# Substitutions in a minibinder against a Desulfobotulus methyltransferase family protein

Target, a methyltransferase family protein from Desulfobotulus: MNEEPIAAGKSSFELLDRQRLKDALGPLEGLVILDAACGAGNYTLALARWTGLHSRIYAVDLWEKGIFDLRKRIEDAGFTHIQALVADLSQGTTLAPESVDICLAATVLHDLALEGKAEGMLQALARTLKPGGRLAVVEFEKVAGPPGPPEHIRLSPEELTEMVRPFGFSLQETRPVGELLYLAVFSKQDQ

Starting binder: MSEKEKKAKARAEEILSKLIPKAVKLFKEKGISVEEALREAGVAPFELVDILEDGEPEQGKELLEIIENIDDPEIRENFKEHLKKAKEALQ

A model of the two together, with the target as the first chain:
Amino acid sequence: MNEEPIAAGKSSFELLDRQRLKDALGPLEGLVILDAACGAGNYTLALARWTGLHSRIYAVDLWEKGIFDLRKRIEDAGFTHIQALVADLSQGTTLAPESVDICLAATVLHDLALEGKAEGMLQALARTLKPGGRLAVVEFEKVAGPPGPPEHIRLSPEELTEMVRPFGFSLQETRPVGELLYLAVFSKQDQ
Amino acid sequence: MSEKEKKAKARAEEILSKLIPKAVKLFKEKGISVEEALREAGVAPFELVDILEDGEPEQGKELLEIIENIDDPEIRENFKEHLKKAKEALQ
């Protein structure tokens, strides 16, 4: 998330059961979706294929070259409902407050926590989400790897839930979305 | 079959039976790019990839047959190239 995403030599997207993620997110048509710290944008492009012209997808990462390459892929695939933006979400967001229905944070929070940046990211996501909006987090199961990060930096669902709770997020469900990946969906509580 | 799957199947039928033939005609008549012809006909490249990868097997097979049966070899090759670009973008 600084100059480029932290890569362990493999994308978490290769471990994803896309149908399970799609089913868990539910209907996406008409929604505004943020792919927070999108990296190379593989989750962004999956979301785009599952949505239509009435949805809007923002893909945000601090990695300038990654966003440039993603914009080319968006153009080549013919998507018109995606905006890819260069920004460091741990320092805030350029998106309007309460403008997003779903934020997806895919395999980024464990790294941000290690770097002491998760709080800034979560504060930005909480501000950007509409009342009752959802934070969807994909993370590695807390087991020994490879693939994926070392076990001690992985976030169990319990650790993740405790991390997001101060920012007004309450756990709605957890489910596997690959042999090594889980999804946790949180709702933004009214304050 | 879910309502979402029914809509996807119906959209694919529309693309295959009406919109691709329209795009080929636009390409021939206007001399515009395959990308522009598809856009004007109302088809995005990712939709063709969806038909091949996530759609009904018979519709994916039909798409490939339609492309191979385009008489004009220049149109056929350009269509294949744009489909290849869309597939690579979605890799």

All structures and binding effects described here were predicted by computation, and none was measured.

## L90→S

The starting binder was the first template, the best design so far against which a variant was judged. Its L90, in helix 5, packed against target R49, A77 and F79. With L90→S, predicted affinity was lower. No reliable pose emerged, but serine was probably too small and polar for this patch.

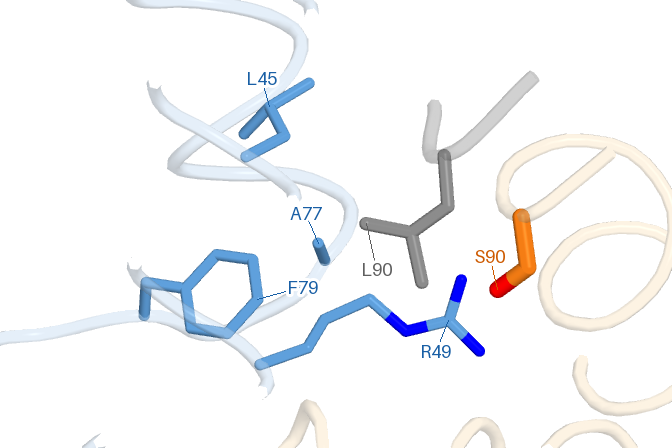
L90→S laid onto the template's pose near target L45, R49, A77 and F79, with the old side chain gray, the new one orange and target residues blue. Only one of the repeated predictions is pictured each time, with dashes for its possible hydrogen bonds; a bond that most other predictions lack is treated as absent in the text.

## V49→A and D54→N

In binder helix 3, V49 grazed target R49, and D54 formed a salt bridge with the same arginine. Together, V49→A and D54→N lowered predicted affinity. The variant could not be placed with confidence, and lost packing, lost charge or both may have been responsible.

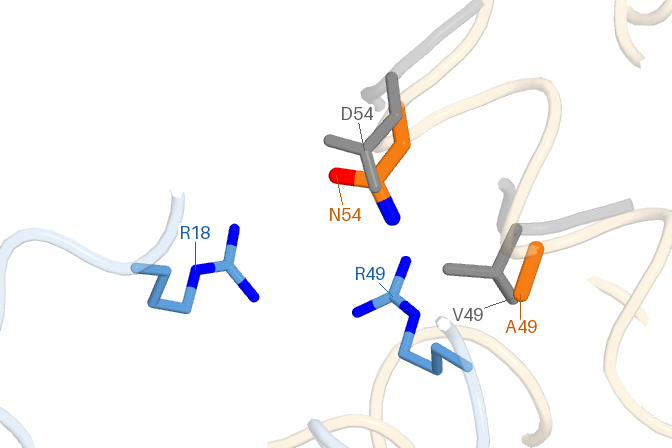
V49→A and D54→N laid onto the template's pose, with target R18 and R49.

## K4→E

Binder K4, in helix 1, lay close to another positive residue, target K22. Predicted affinity was higher with K4→E. The glutamate formed a salt bridge with K22, apparently turning repulsion into attraction, and this variant became the template.

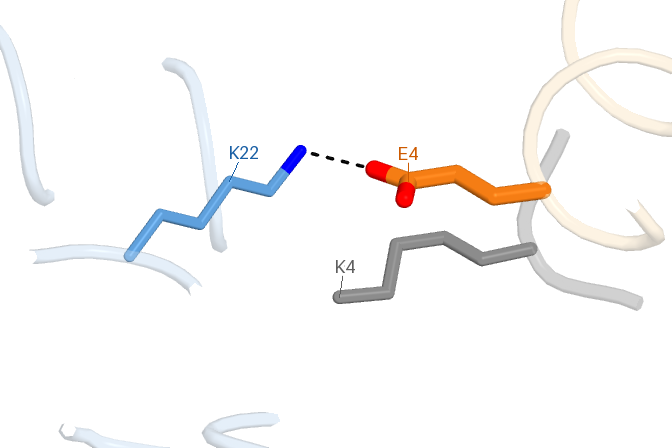
K4→E beside target K22.

## F46→Y

Binder F46, in helix 3, rested against target A77 and F79 and shared a backbone hydrogen bond with A77. F46→Y left predicted affinity about the same and was not retained. Tyrosine kept all these contacts, suggesting that the ring mattered and the hydroxyl added little.

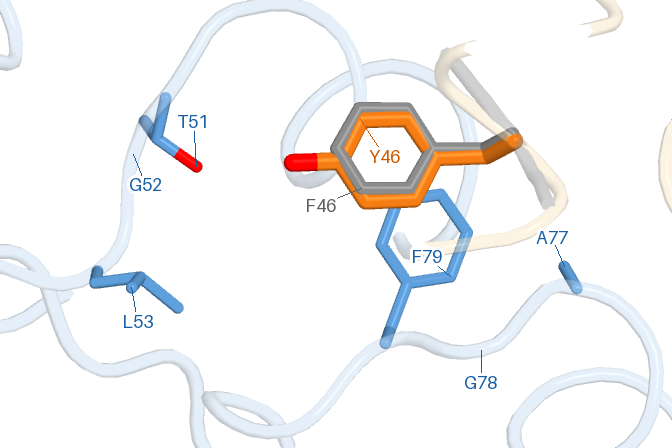
F46→Y among target residues including A77, G78 and F79.

## D50→P and K85→E

Binder D50, in helix 3, formed a salt bridge with target R49, while binder K85, in helix 5, packed against target D76. Combining D50→P and K85→E gave far lower predicted affinity and no dependable pose. Proline may have distorted the helix, and glutamate may have repelled D76, but their effects were not separated.

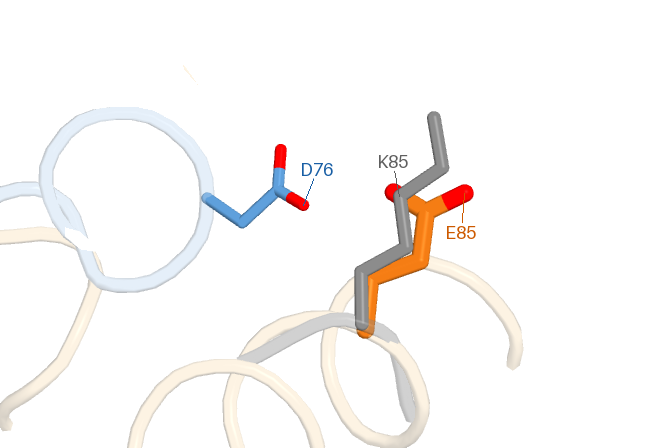
K85→E laid onto the template's pose beside target D76.

## P45→T

Binder P45, in helix 3, sat against target A77 and G78. Predicted affinity was much lower after P45→T, and the new contacts were uncertain. Proline's rigid ring probably provided a close fit that the branched, polar threonine could not reproduce.

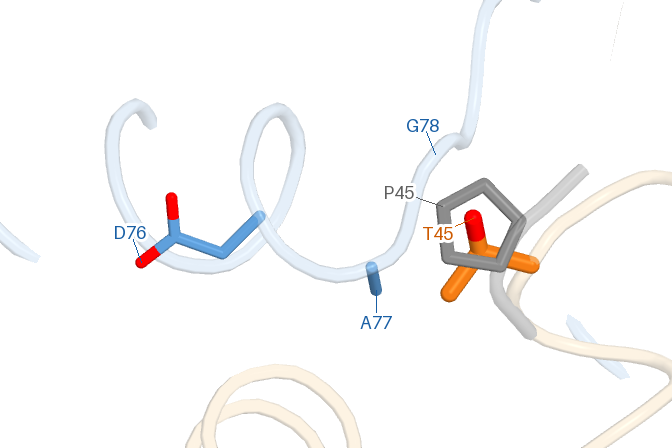
P45→T with target D76, A77 and G78.

## V49→M

Binder V49 made only glancing contact with target R49 from helix 3. V49→M lowered predicted affinity sharply, leaving no trustworthy pose. That light contact hardly explained the loss, although the longer methionine may have lacked room.

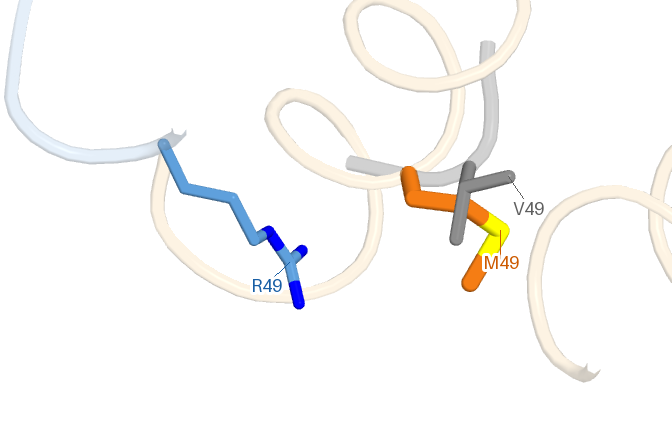
Binder V49→M beside target R49.

## D50→Y

D50→Y replaced the binder aspartate paired with target R49. This variant had lower predicted affinity and no settled placement. A bulky aromatic ring may have been difficult to accommodate beside the arginine.

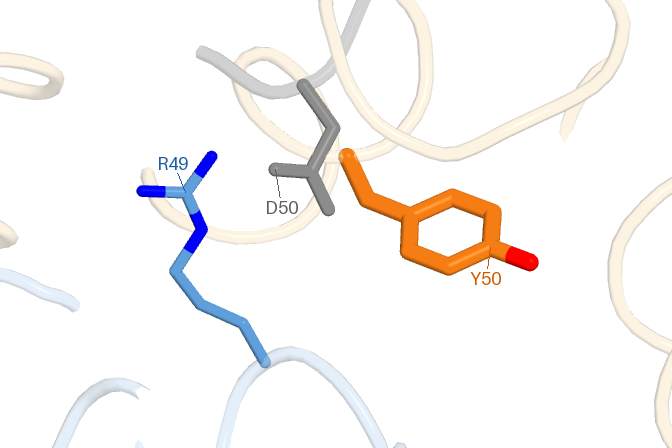
D50→Y next to target R49.

## K9→Y

Binder K9, in helix 1, had no consistent contact with the target. With K9→Y, predicted affinity was essentially unchanged, and the template kept lysine. Tyrosine found no steady partner either, as expected for a position away from the interface.

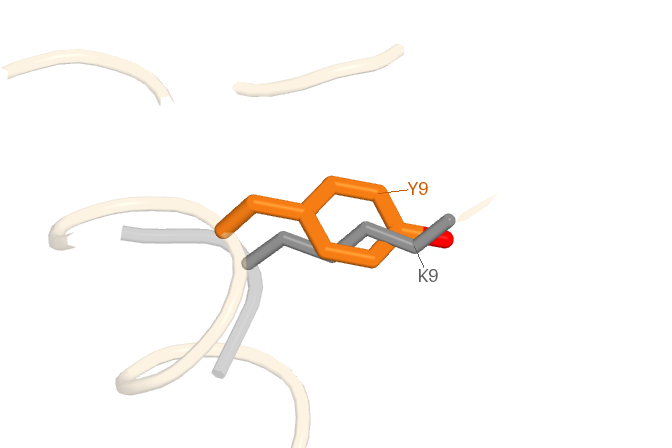
K9→Y, with no target residue near enough to be drawn.

## D50→R

D50→R reversed the charge of a binder residue that formed a salt bridge with target R49. Predicted affinity was far lower. The pose was unresolved, but a long, positive side chain could have both crowded and repelled the target arginine.

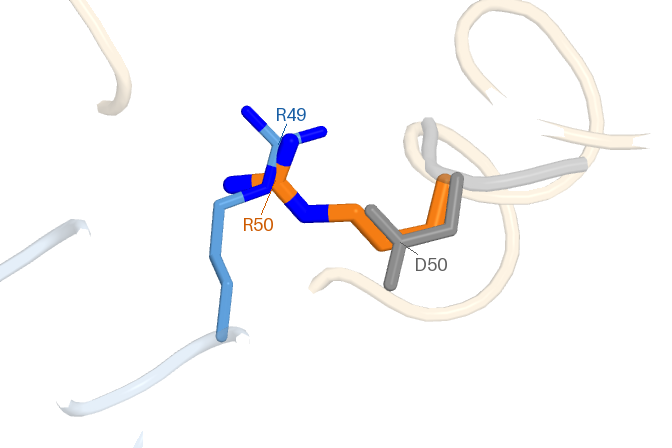
D50→R laid onto the template's pose near target R49.

## E4→Q and F46→R

Binder E4 paired with target K22, while binder F46 packed against target A77 and F79 and hydrogen-bonded to the A77 backbone. The variant carrying E4→Q and F46→R had much lower predicted affinity and no reliable pose. Losing a salt bridge and putting charge on a nonpolar patch could each have contributed.

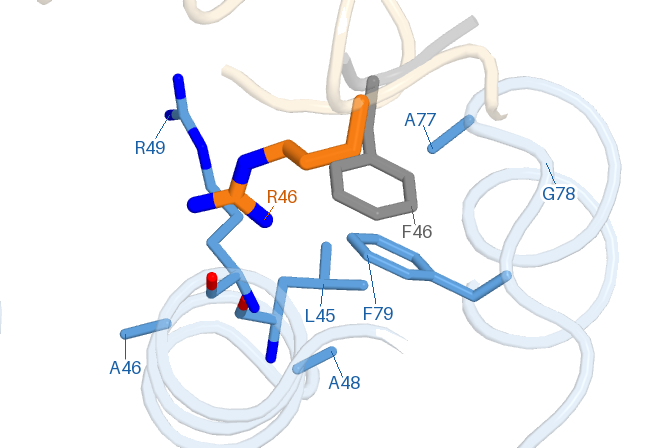
F46→R laid onto the template's pose among target residues including L45, R49, A77 and F79.

## E53→F

Binder E53, in helix 3, made another salt bridge with target R49. E53→F left predicted affinity far lower and the binding geometry uncertain. Phenylalanine removed a charge and added a rigid ring, either of which may have been costly.

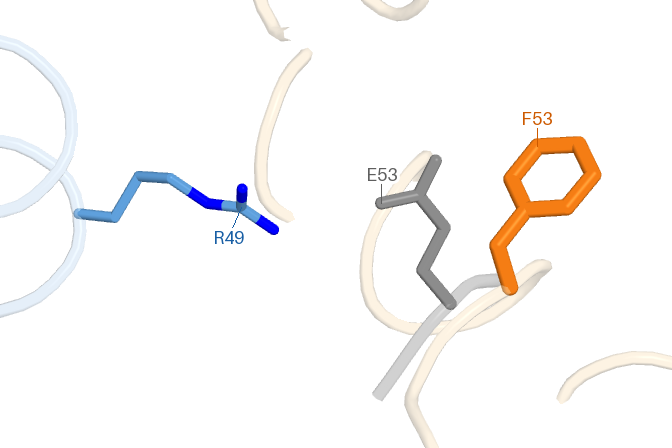
E53→F beside target R49.

## D50→A

D50→A trimmed the binder aspartate that paired with target R49 to a methyl group. Predicted affinity held about level, and the template stayed as it was. Alanine only brushed R49, while binder F46 gained packing against target L53. The salt bridge therefore seemed dispensable, and the losses with tyrosine and arginine more likely reflected added bulk or positive charge.

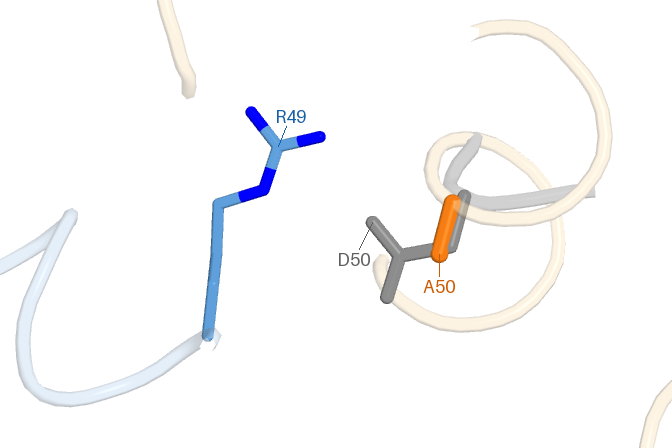
D50→A with target R49.

## A89→E

Binder A89, in helix 5, nestled against target R73 and D76, with a hydrogen bond from its backbone to R73. Much lower predicted affinity followed A89→E. No new contacts could be assigned confidently, but glutamate was plausibly too large, or was repelled by D76.

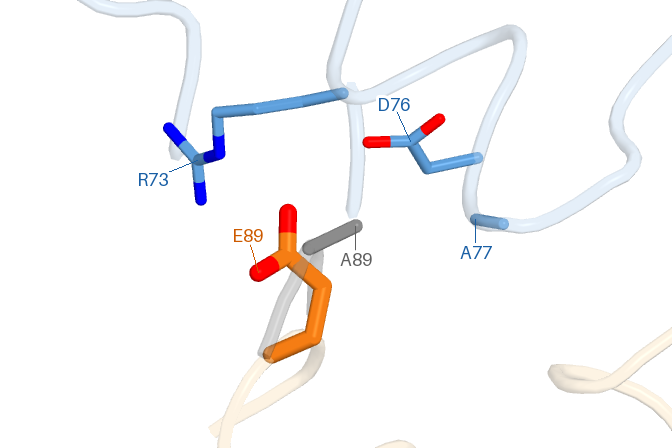
A89→E with target R73, D76 and A77.

## E35→M

Binder E35, in helix 2, made no lasting target contact. E35→M gave far higher predicted affinity and joined K4→E in the template. Methionine touched target E75 and D76 only lightly, too little to explain the gain. Removing a negative charge near these two acidic residues may have relieved repulsion.

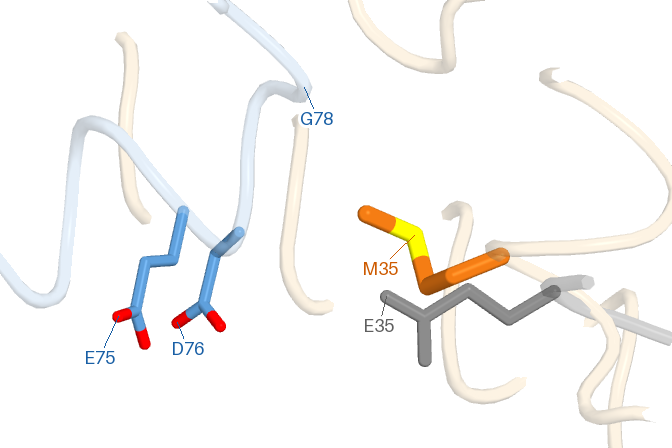
E35→M near target E75, D76 and G78.

## K85→I and L90→F

In binder helix 5, K85 lay against target D76, and L90 against target R49, A77 and F79. With K85→I and L90→F, predicted affinity was far lower, and the pose was uncertain. Isoleucine removed a positive charge near D76, and phenylalanine may have overfilled the leucine site, but neither was tested alone.

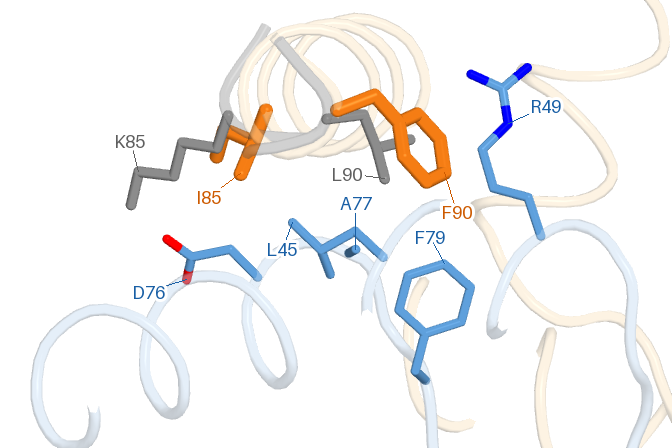
K85→I and L90→F with target L45, R49, D76, A77 and F79.

## P45→T and L90→I

Binder P45 contacted target A77 and G78, and binder L90 contacted target R49, A77 and F79. Pairing P45→T with L90→I greatly lowered predicted affinity and yielded no convincing placement. Because P45→T alone had caused a large loss on an earlier template, it could have sufficed here, so the effect of isoleucine remained unknown.

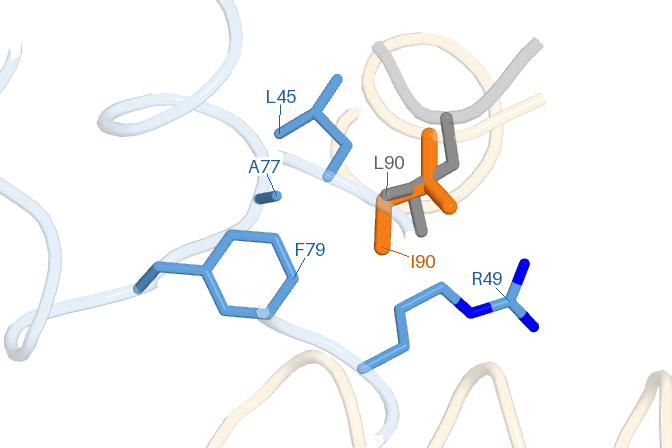
L90→I with target L45, R49, A77 and F79.

## F46→Y and H82→M

In this template, binder F46 packed against target R49, A77 and F79 and kept its backbone hydrogen bond with A77. Binder H82, in helix 5, had no stable target contact. Predicted affinity was higher with F46→Y and H82→M, and both were carried forward.

Tyrosine preserved the same contacts and methionine gained no steady ones, so contacts did not explain the improvement. The earlier neutral result for F46→Y pointed toward H82→M, perhaps acting within the binder, but the template had since changed and H82→M was never tested alone.

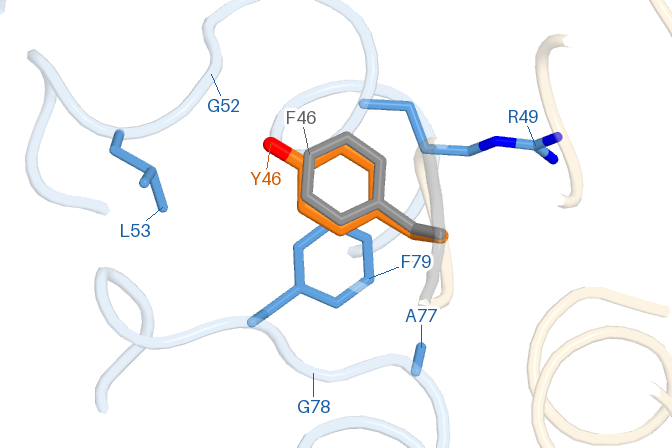
F46→Y among target residues including R49, A77 and F79.

## K4→E, E35→M, F46→Y and H82→M together

The best design overall carried these four substitutions, and its predicted affinity was far higher than that of the starting binder.

Final binder: MSEEEKKAKARAEEILSKLIPKAVKLFKEKGISVMEALREAGVAPYELVDILEDGEPEQGKELLEIIENIDDPEIRENFKEMLKKAKEALQ

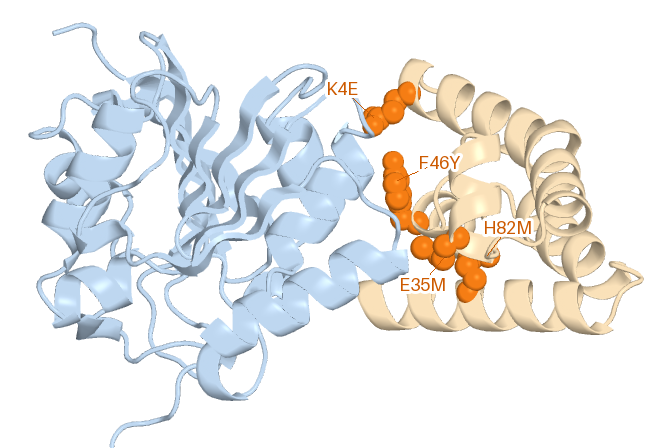
The final complex, with the target pale blue, the binder pale orange and side chains that differ from the start as orange spheres.

In the confidently modelled final interface, binder P45, Y46 and L90 covered the patch formed by target L45, R49, A77, G78 and F79. The predictions favored proline at binder position 45, phenylalanine or tyrosine at 46, and leucine at 90. They also favored the compact binder residues V49 and A89, with the backbones of A89 and Q91 hydrogen-bonding to target R73. Binder K85 stayed against target D76, although its own contribution was never isolated.

Around this patch, the predictions favored complementary charge: binder E53 against target R49, and binder E4 against target K22 despite the nearby target D23. Binder position 50 accepted aspartate or alanine, and position 35 did better with neutral methionine than with glutamate near target E75 and D76. The binder changes to avoid, by these predictions, were small polar residues at 45 and 90, bulky ones at 49, 50 and 53, arginine at 50 especially, and glutamate at 89.